The target was a DUF4087 domain-containing protein from Gammaproteobacteria, with the sequence: ALPAYSAQKVERRCGWFENPTPANVTLTDRDGTWEIATQGGYQANGDWPQLKPDQWIRTNRNYGYSCGCMTATADSDINRLDNLTKAVARPLAACRSDPALTEPEHPLASMSSAKSV

The starting binder was a nanobody, with the sequence: QVKLEESGGGSVQTGGSLRLTCAASGRTYMLPAMGWFRQAPGKEREFVSGIARSRGDTGYADSVKGRFTISRDNAKNTVDLQMNSLKPEDTAIYYCAASGSILISTDPEDWDYWGQGTQVTVSS

Folding the sequences together gives this model.
């Protein structure tokens, strides 16, 4: 088995990219929820995804989620990502059509799209 | 708590340049989105520029595109606004702002922390 061999492995991961509350950022894919940033604590290095206005679902004010992929150093012992590269936002349908994923749900999530800068 | 402190303001003639710096301190040194707003006398506070955590994820008001450049330095906990080709219309108090959102918003109500502002005056 390769779990120990791959604990700090560079991987491509795709799923729900979420910023539901201030400075808390995760990627939730078929393997679970991966930490990218925590308020007052960890922040992953590298290039985070650029977000497209029509792909951001607002759950509270400017917070929300999108569908995305990124290449990262994954630490599976603590479910944390680092050294993000090739991070991209995807159409929401890409995550919605994946049966291994469950869309984040908040009371306001189905009512809005993200505004662009 | 995050504390934002602006510097680099001052007076300059039309066509000149200034560089504003916003230093972030406190429990969280940098937030995912940082930016600049400005307010001229008698006007509402307006978005100038913002920068997100992603490299190259920047935004500019149409009135400053091509003249202003925003950058961030996570090691120094600073965000800079390089302002070139300044015009009298750029005269305002410039405010640094920060948000826990990874999105850059032009709406001041979407920004959680604010500096006290620095005056920029552009004379003809």
């Amino acid at each position: 088995a390769l779990p120990a061999y791959s604990a700090q492995k560079v991987e491509r991961r795709c799923g729900w990219f979420e910023n539901p509350t201030p400075a808390n950022v995760t990627l939730t894919d078929r393997d679970g929820t991966w930490e990218i940033a925590t308020q007052g604590g960890y922040q992953a290095n590298g290039d985070w995804p650029q977000l497209k206005p029509d792909q951001w679902i607002r759950t509270n004010r400017n917070y929300g989620y999108s569908c995305g992929c990124m290449t990262a150093t994954a630490d599976s012992d603590i479910n944390r990502l680092d050294n993000l590269t090739k991070a991209v936002a995807r159409p929401l349908a890409a995550c919605r059509s994946d049966p291994a994923l469950t869309e984040p749900e908040h009371p306001l999530a189905s009512m809005s799209s993200a505004k662009s800068v | 708590q995050v504390k934002l402190e602006e510097s680099g303001g001052g007076s300059v003639q039309t066509g000149g340049s200034l560089r504003l710096t916003c230093a972030a301190s406190g429990r969280t040194y940098m937030l995912p989105a940082m930016g600049w707003f400005r307010q001229a006398p008698g006007k509402e506070r307006e978005f100038v520029s913002g920068i997100a955590r992603s490299r190259g994820d920047t935004g500019y008001a149409d009135s400053v595109k091509g003249r202003f450049t925003i950058s961030r330095d996570n090691a120094k906990n600073t965000v800079d606004l390089q302002m070139n080709s300044l015009k009298p219309e750029d005269t305002a108090i410039y405010y640094c702002a920060a948000s826990g959102s990874i999105l850059i918003s032009t709406d001041p109500e979407d920004w959680d922390y604010w500096g006290q502002g620095t005056q920029v005056t552009v004379s003809s």

The site combined strand residues of the target, including Phe17, Asn19 and Tyr63, with loops bearing Ala23, Trp48, Leu51, Trp56, Asn62 and the C-terminal tail. The nanobody engaged it mainly through CDR2 and CDR3. Residues are numbered sequentially along each chain, not by an antibody scheme. Every structure and binding outcome here was computed, and none was measured. Each mutant carried substitutions in the nanobody and was compared with the reference, the best design up to that point.

The first mutant was Ile102→Phe in CDR3. The isoleucine lay against target Phe17, Asn19, Trp48, Leu51 and Trp56, its backbone hydrogen-bonded to Asn19. Predicted binding was reduced. Phenylalanine kept the hydrogen bond and reached target Val25 but lost Phe17 and Trp56, suggesting that the ring fitted this largely hydrophobic pocket poorly.

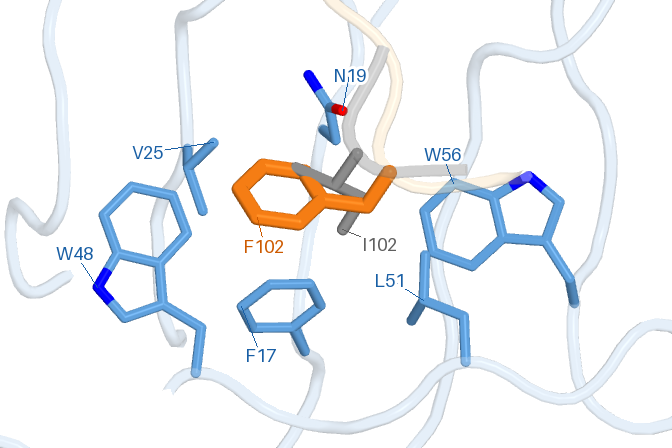
Ile102→Phe among target Phe17, Trp48 and Trp56, with the old side chain gray, the new one orange and target residues blue. In every panel, a dashed line is a polar contact in that particular model; the text counts only contacts that most of the models share.

In Arg53→Ala/Ser101→Asp/Ile102→Met, the pocket residue changed along with two others. Arg53 in CDR2 had rested on target Trp48 and bonded to the Ala44 backbone, while Ser101 had hydrogen-bonded to target Asn62 and touched Tyr63. Computed binding went down sharply. No reliable pose emerged, so the loss could not be traced to any one substitution.

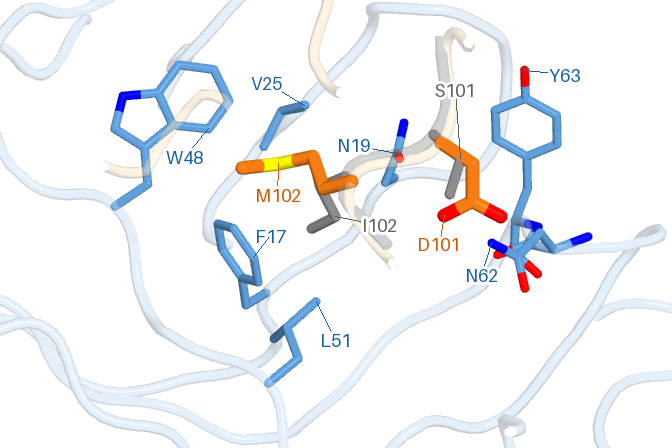
Ile102→Met and Ser101→Asp, laid onto the earlier pose, with target Trp48, Asn62 and Tyr63.

Ile102→Val altered the same pocket residue alone, shortening it by one carbon. This mutant was predicted to bind more tightly and became the reference. Valine retained all of isoleucine's contacts; elsewhere, binder Pro32 met target Trp48, and binder Arg55 lost its salt bridge to target Asp47. A compact branched side chain may sit more easily here, although the contacts did not show why.

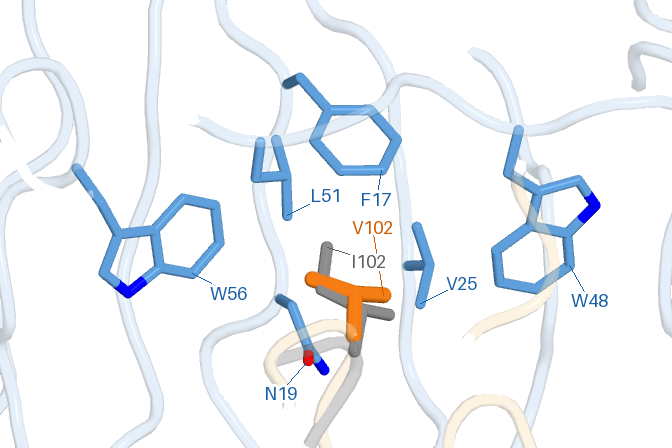
Ile102→Val with target Phe17, Asn19, Trp48, Leu51 and Trp56.

Asp57→Glu/Gly100→Phe/Ser101→Gly changed an aspartate lying against target Gln50, a glycine whose backbone bonded to target Asn19 and Ala23, and the serine that held target Asn62. The calculation strongly disfavored it. Glu57 reached target Leu51 and Phe100 covered target Pro22 and Ala23, but position 100 lost its bond to Asn19 and Gly101 only grazed its neighbors. The lost hydrogen bonds may have outweighed the added packing.

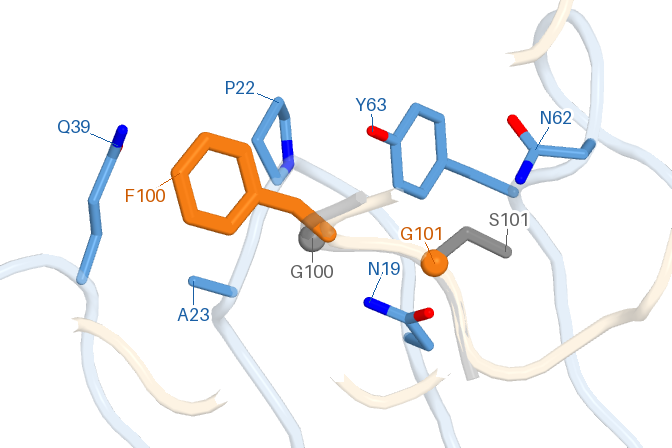
Gly100→Phe and Ser101→Gly with target Pro22, Ala23, Asn62 and Tyr63.

Ser54→Tyr/Asp112→Pro replaced two hydrogen-bonding residues: the CDR2 serine bonded to the target backbone at Trp48 and Gln50, and the CDR3 aspartate to target Tyr63. The pair was predicted to be deleterious. Tyr54 exchanged those backbone bonds for one to target Gln43, Pro112 made no lasting contact, and binder Arg53 lost its bonds to target Gln43 and Ala44. Either substitution could have been responsible.

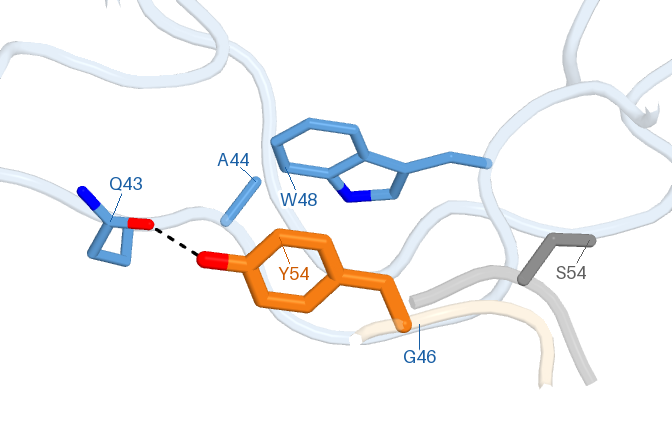
Ser54→Tyr, with the old binder laid onto the new pose, near target Gln43 and Trp48.

Gly100→Glu/Leu103→His/Asp112→Glu lay wholly within CDR3. Gly100 had offered only backbone bonds, Leu103 had nestled against target Leu51, Trp56 and Asn62, and Asp112 had bonded to target Tyr63. Predicted binding improved, and all three were carried forward. Glu100 lost the Asn19 bond but packed against target Pro22 and Ala23. His103 preserved leucine's contacts while adding a side-chain hydrogen bond to Asn62, and Glu112 still held Tyr63. Binder Asp110 also gained a salt bridge to target Arg58. Histidine plausibly suited a partly aromatic, partly polar surface, but its contribution was not isolated.

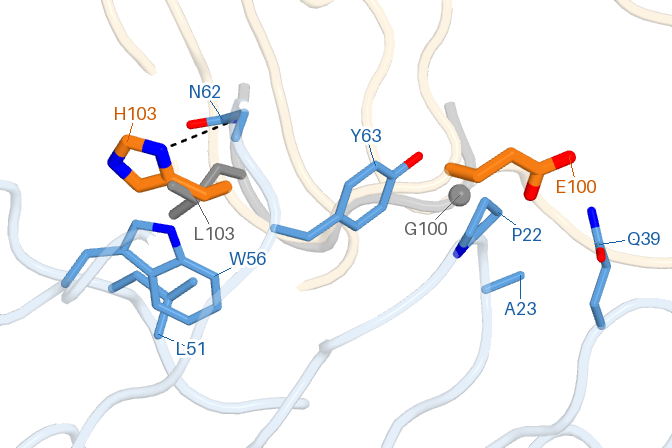
Leu103→His and Gly100→Glu with target Pro22, Ala23, Trp56 and Asn62.

Ser99→Asn/Glu100→Ala/Ser101→His altered consecutive residues that had, respectively, brushed target Tyr63, covered Pro22 and Ala23, and bonded to Asn62. Predicted binding fell steeply, and the complex could not be modelled with confidence. Crowding by histidine was one possible, unconfirmed cause.

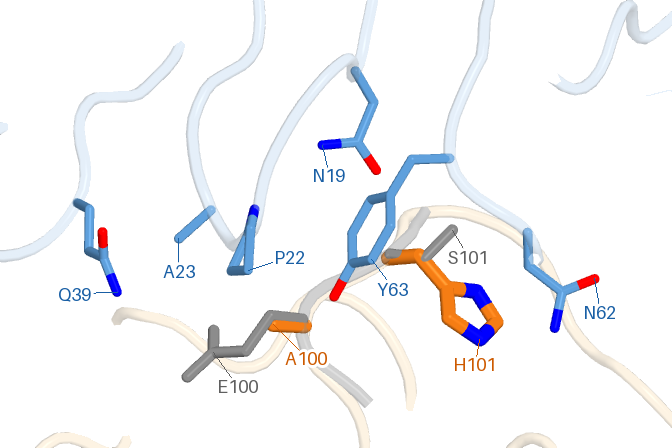
Ser101→His and Glu100→Ala with target Pro22, Ala23, Asn62 and Tyr63.

Ser101→Gly, on its own, removed the side chain that bonded to target Asn62 and touched Tyr63. The mutant was predicted to bind more weakly. Glycine made only glancing contact, and the hydrogen bonds to both the side chain and backbone of Asn62 disappeared. The serine therefore appeared to anchor the loop, although glycine's flexibility may also have mattered.

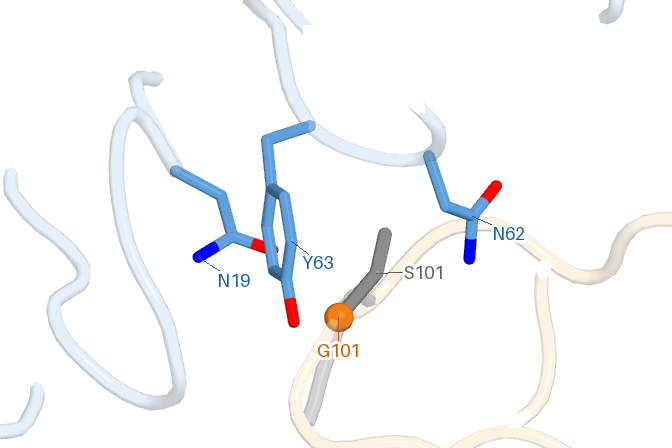
Ser101→Gly with target Asn19, Asn62 and Tyr63.

In Arg53→Trp/Val102→Gly/His103→Gly, the arginine had bonded to target Gln43 and Ala44, the valine had occupied the pocket, and the histidine had lain against target Leu51, Trp56 and Asn62. The combination was predicted to be severely deleterious, and no dependable pose was found. Adjacent glycines would be expected to empty the pocket and loosen CDR3, while tryptophan could hardly reproduce arginine's bonding.

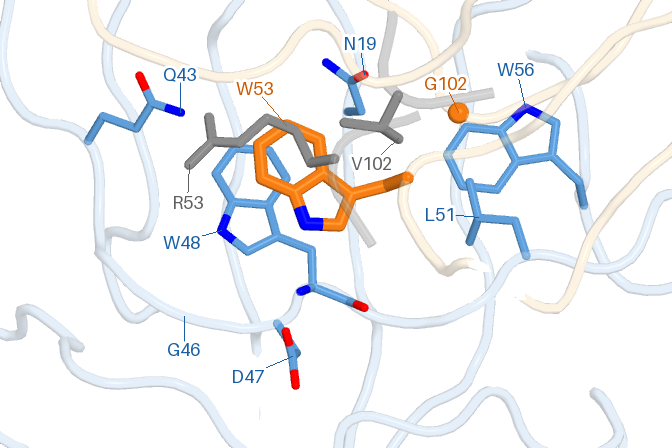
Val102→Gly and Arg53→Trp with target Gln43, Trp48, Leu51 and Trp56.

Gly56→Thr/Ser101→Thr/Val102→Asn changed a CDR2 glycine whose backbone bonded to target Gln50, together with the serine at target Asn62 and the pocket valine. Computed binding dropped markedly. The pose shifted: Thr56 lost contact, Thr101 touched Asn62 without bonding to it, and Asn102 left target Phe17 and Trp56 to bond with the backbone around Trp48. A polar amide probably suited the pocket badly, though either threonine could share the blame.

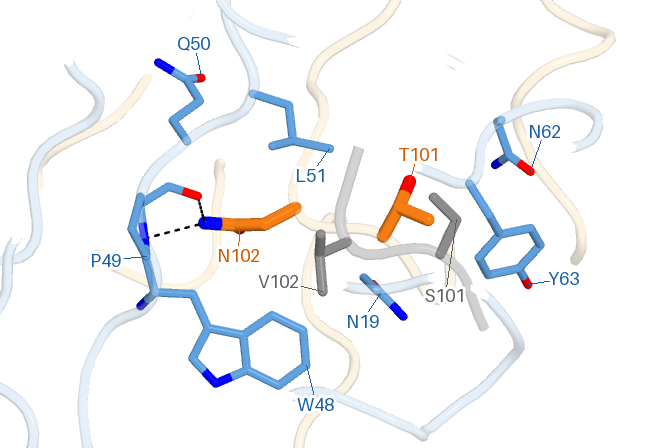
Val102→Asn and Ser101→Thr with target Trp48, Pro49, Leu51 and Asn62.

Met30→Leu/Asp57→Asn paired a CDR1 residue that had no persistent contact with the aspartate beside target Gln50. The calculation favored this mutant, which became the reference. Leu30 remained uninvolved, whereas Asn57 hydrogen-bonded to the backbone of target Pro49. An amide can donate a bond to a carbonyl, as a carboxylate cannot, making Asn57 the likelier contributor. Binder Phe47, His103 and Ser105 also gained contacts along the target's tail, from Lys115 to Val117.

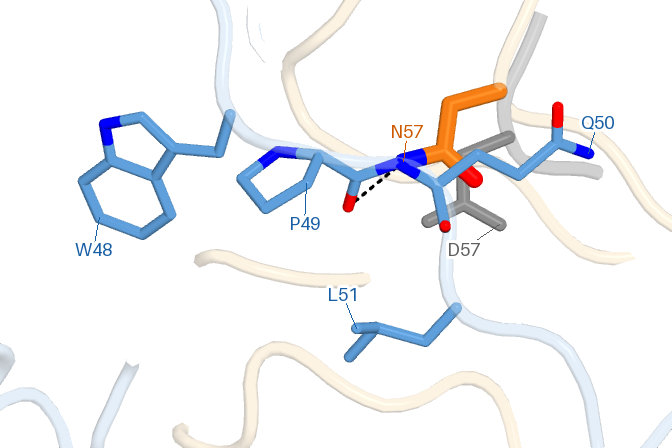
Asp57→Asn with target Pro49, Gln50 and Leu51.

Pro32→Phe/His103→Pro/Asp107→Lys replaced a CDR1 proline then making no consistent contact, the histidine bonded to target Asn62 and Ser116, and an aspartate salt-bridged to target Lys115. Predicted binding was greatly reduced. Phe32 found packing around target Val25 and Trp48, but Pro103 lacked histidine's side-chain bonds, and Lys107 put a positive charge near target Arg58. Binder Tyr29 also lost packing. Repulsion probably added to the cost of the missing bonds.

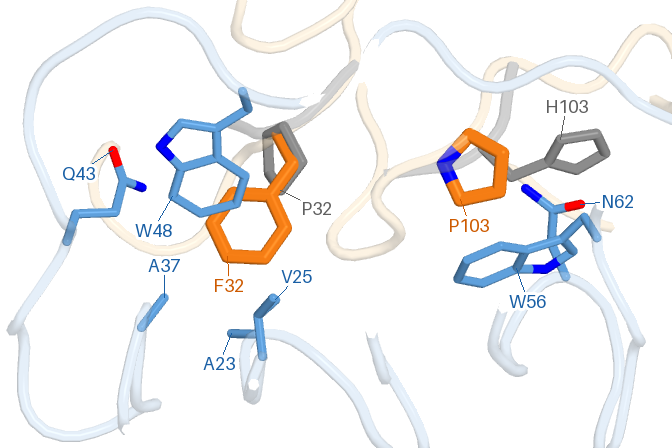
His103→Pro and Pro32→Phe with target Val25, Trp48, Trp56 and Asn62.

Ser99→Ala/Glu100→Gly/His103→Pro involved the serine skimming target Tyr63, the glutamate against Pro22, Ala23 and Tyr63, and the same histidine. It was predicted to bind far more weakly. Ala99 made no lasting contact, Gly100 kept only its backbone bond to Ala23, and Pro103 again lost the side-chain bonds. CDR3 seemed to lose grip on both sides of the pocket residue.

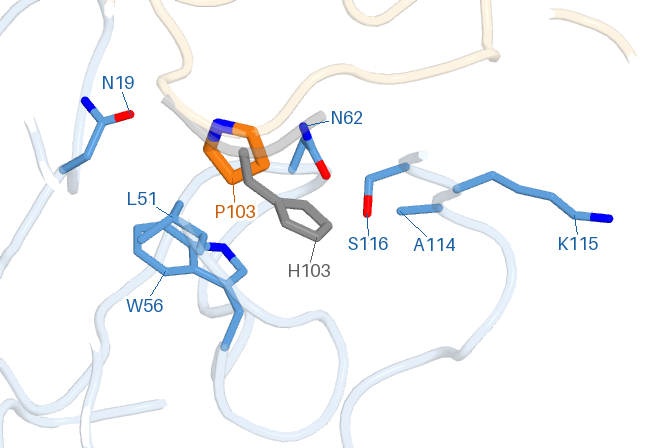
His103→Pro with target Leu51, Trp56, Asn62 and Ser116.

Glu100→Gly/Ser101→Ala/Asp107→Arg changed the residues engaging target Pro22, Asn62 and Lys115, respectively. Computed binding went down substantially. Gly100 gave up its packing, Ala101 touched Asn62 without hydrogen bonding, and Arg107 traded the salt bridge for a like charge near target Arg58. Each change could have contributed.

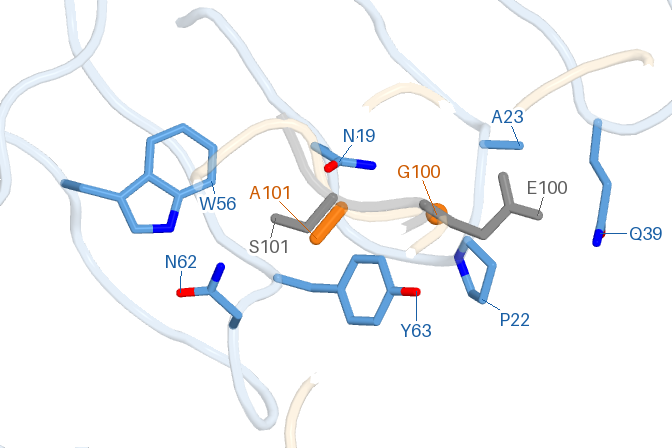
Glu100→Gly and Ser101→Ala with target Pro22, Ala23, Asn62 and Tyr63.

In Gly56→Ser/Glu100→Gln/Ser101→Asp, the glycine had only brushed target Gln50, while the glutamate and serine had flanked target Tyr63 and the serine had held Asn62. This mutant was heavily disfavored by the calculation and yielded no trustworthy pose. Asp101 was a reasonable suspect, since it cannot donate a hydrogen bond as the serine hydroxyl does.

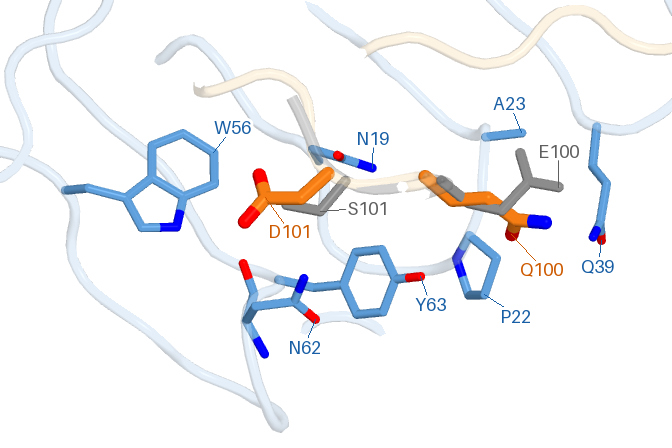
Glu100→Gln and Ser101→Asp with target Pro22, Asn62 and Tyr63.

Arg27→Met/Gly56→Arg/Asp110→Gly altered two residues in marginal contact with target Gln39 and Gln50, and the aspartate salt-bridged to target Arg58. It was predicted to be deleterious. Met27 made no stable contact, and Arg56 formed a salt bridge with target Asp47, but the Arg58 bridge vanished, along with bonds to the target backbone at Trp48 and Lys115. The new ion pair apparently did not compensate.

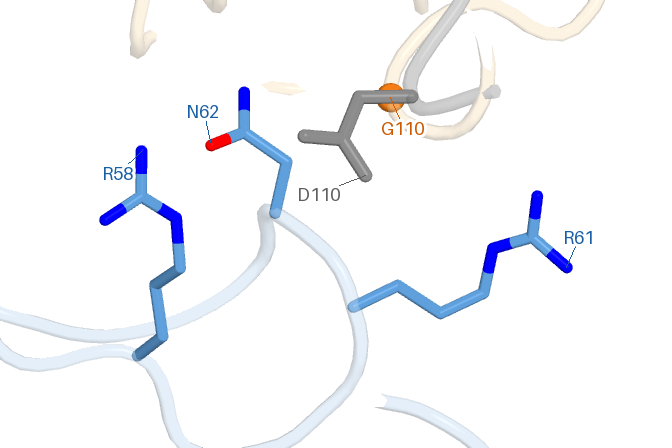
Asp110→Gly with target Arg58, Arg61 and Asn62.

The best design thus carried Met30→Leu/Asp57→Asn/Gly100→Glu/Ile102→Val/Leu103→His/Asp112→Glu. Its interface was modelled with confidence, and it was predicted to bind far more tightly than the starting nanobody.

Its sequence was: QVKLEESGGGSVQTGGSLRLTCAASGRTYLLPAMGWFRQAPGKEREFVSGIARSRGNTGYADSVKGRFTISRDNAKNTVDLQMNSLKPEDTAIYYCAASESVHISTDPEDWEYWGQGTQVTVSS

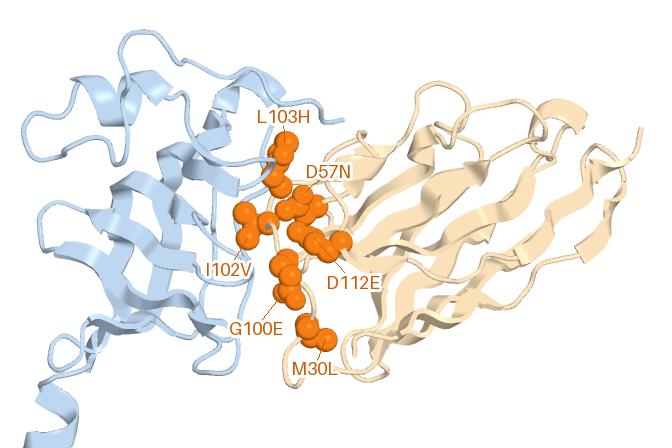
The final complex, with the target pale blue, the binder pale orange and the side chains that differ from the start as orange spheres.

Against this target, the predictions favored a CDR3 with a compact, branched hydrophobic residue at 102, valine above isoleucine, seated among target Phe17, Trp48 and Trp56. Beside it they favored serine at 101, bonded to target Asn62; every mutant that replaced it was predicted to bind more weakly. With support only from combined substitutions, they also favored Glu100 against target Pro22 and Ala23, His103 at Asn62, and acidic residues at 107, 110 and 112 facing target Lys115, Arg58 and Tyr63. In CDR2, the favored design used the hydrogen-bond donors Arg53, Ser54 and Asn57 along the target backbone from Ala44 to Pro49. The calculations argued against phenylalanine at 102 and glycine at 101 and, less directly, against a polar or missing side chain at 102, proline at 103 and a positive charge at 107.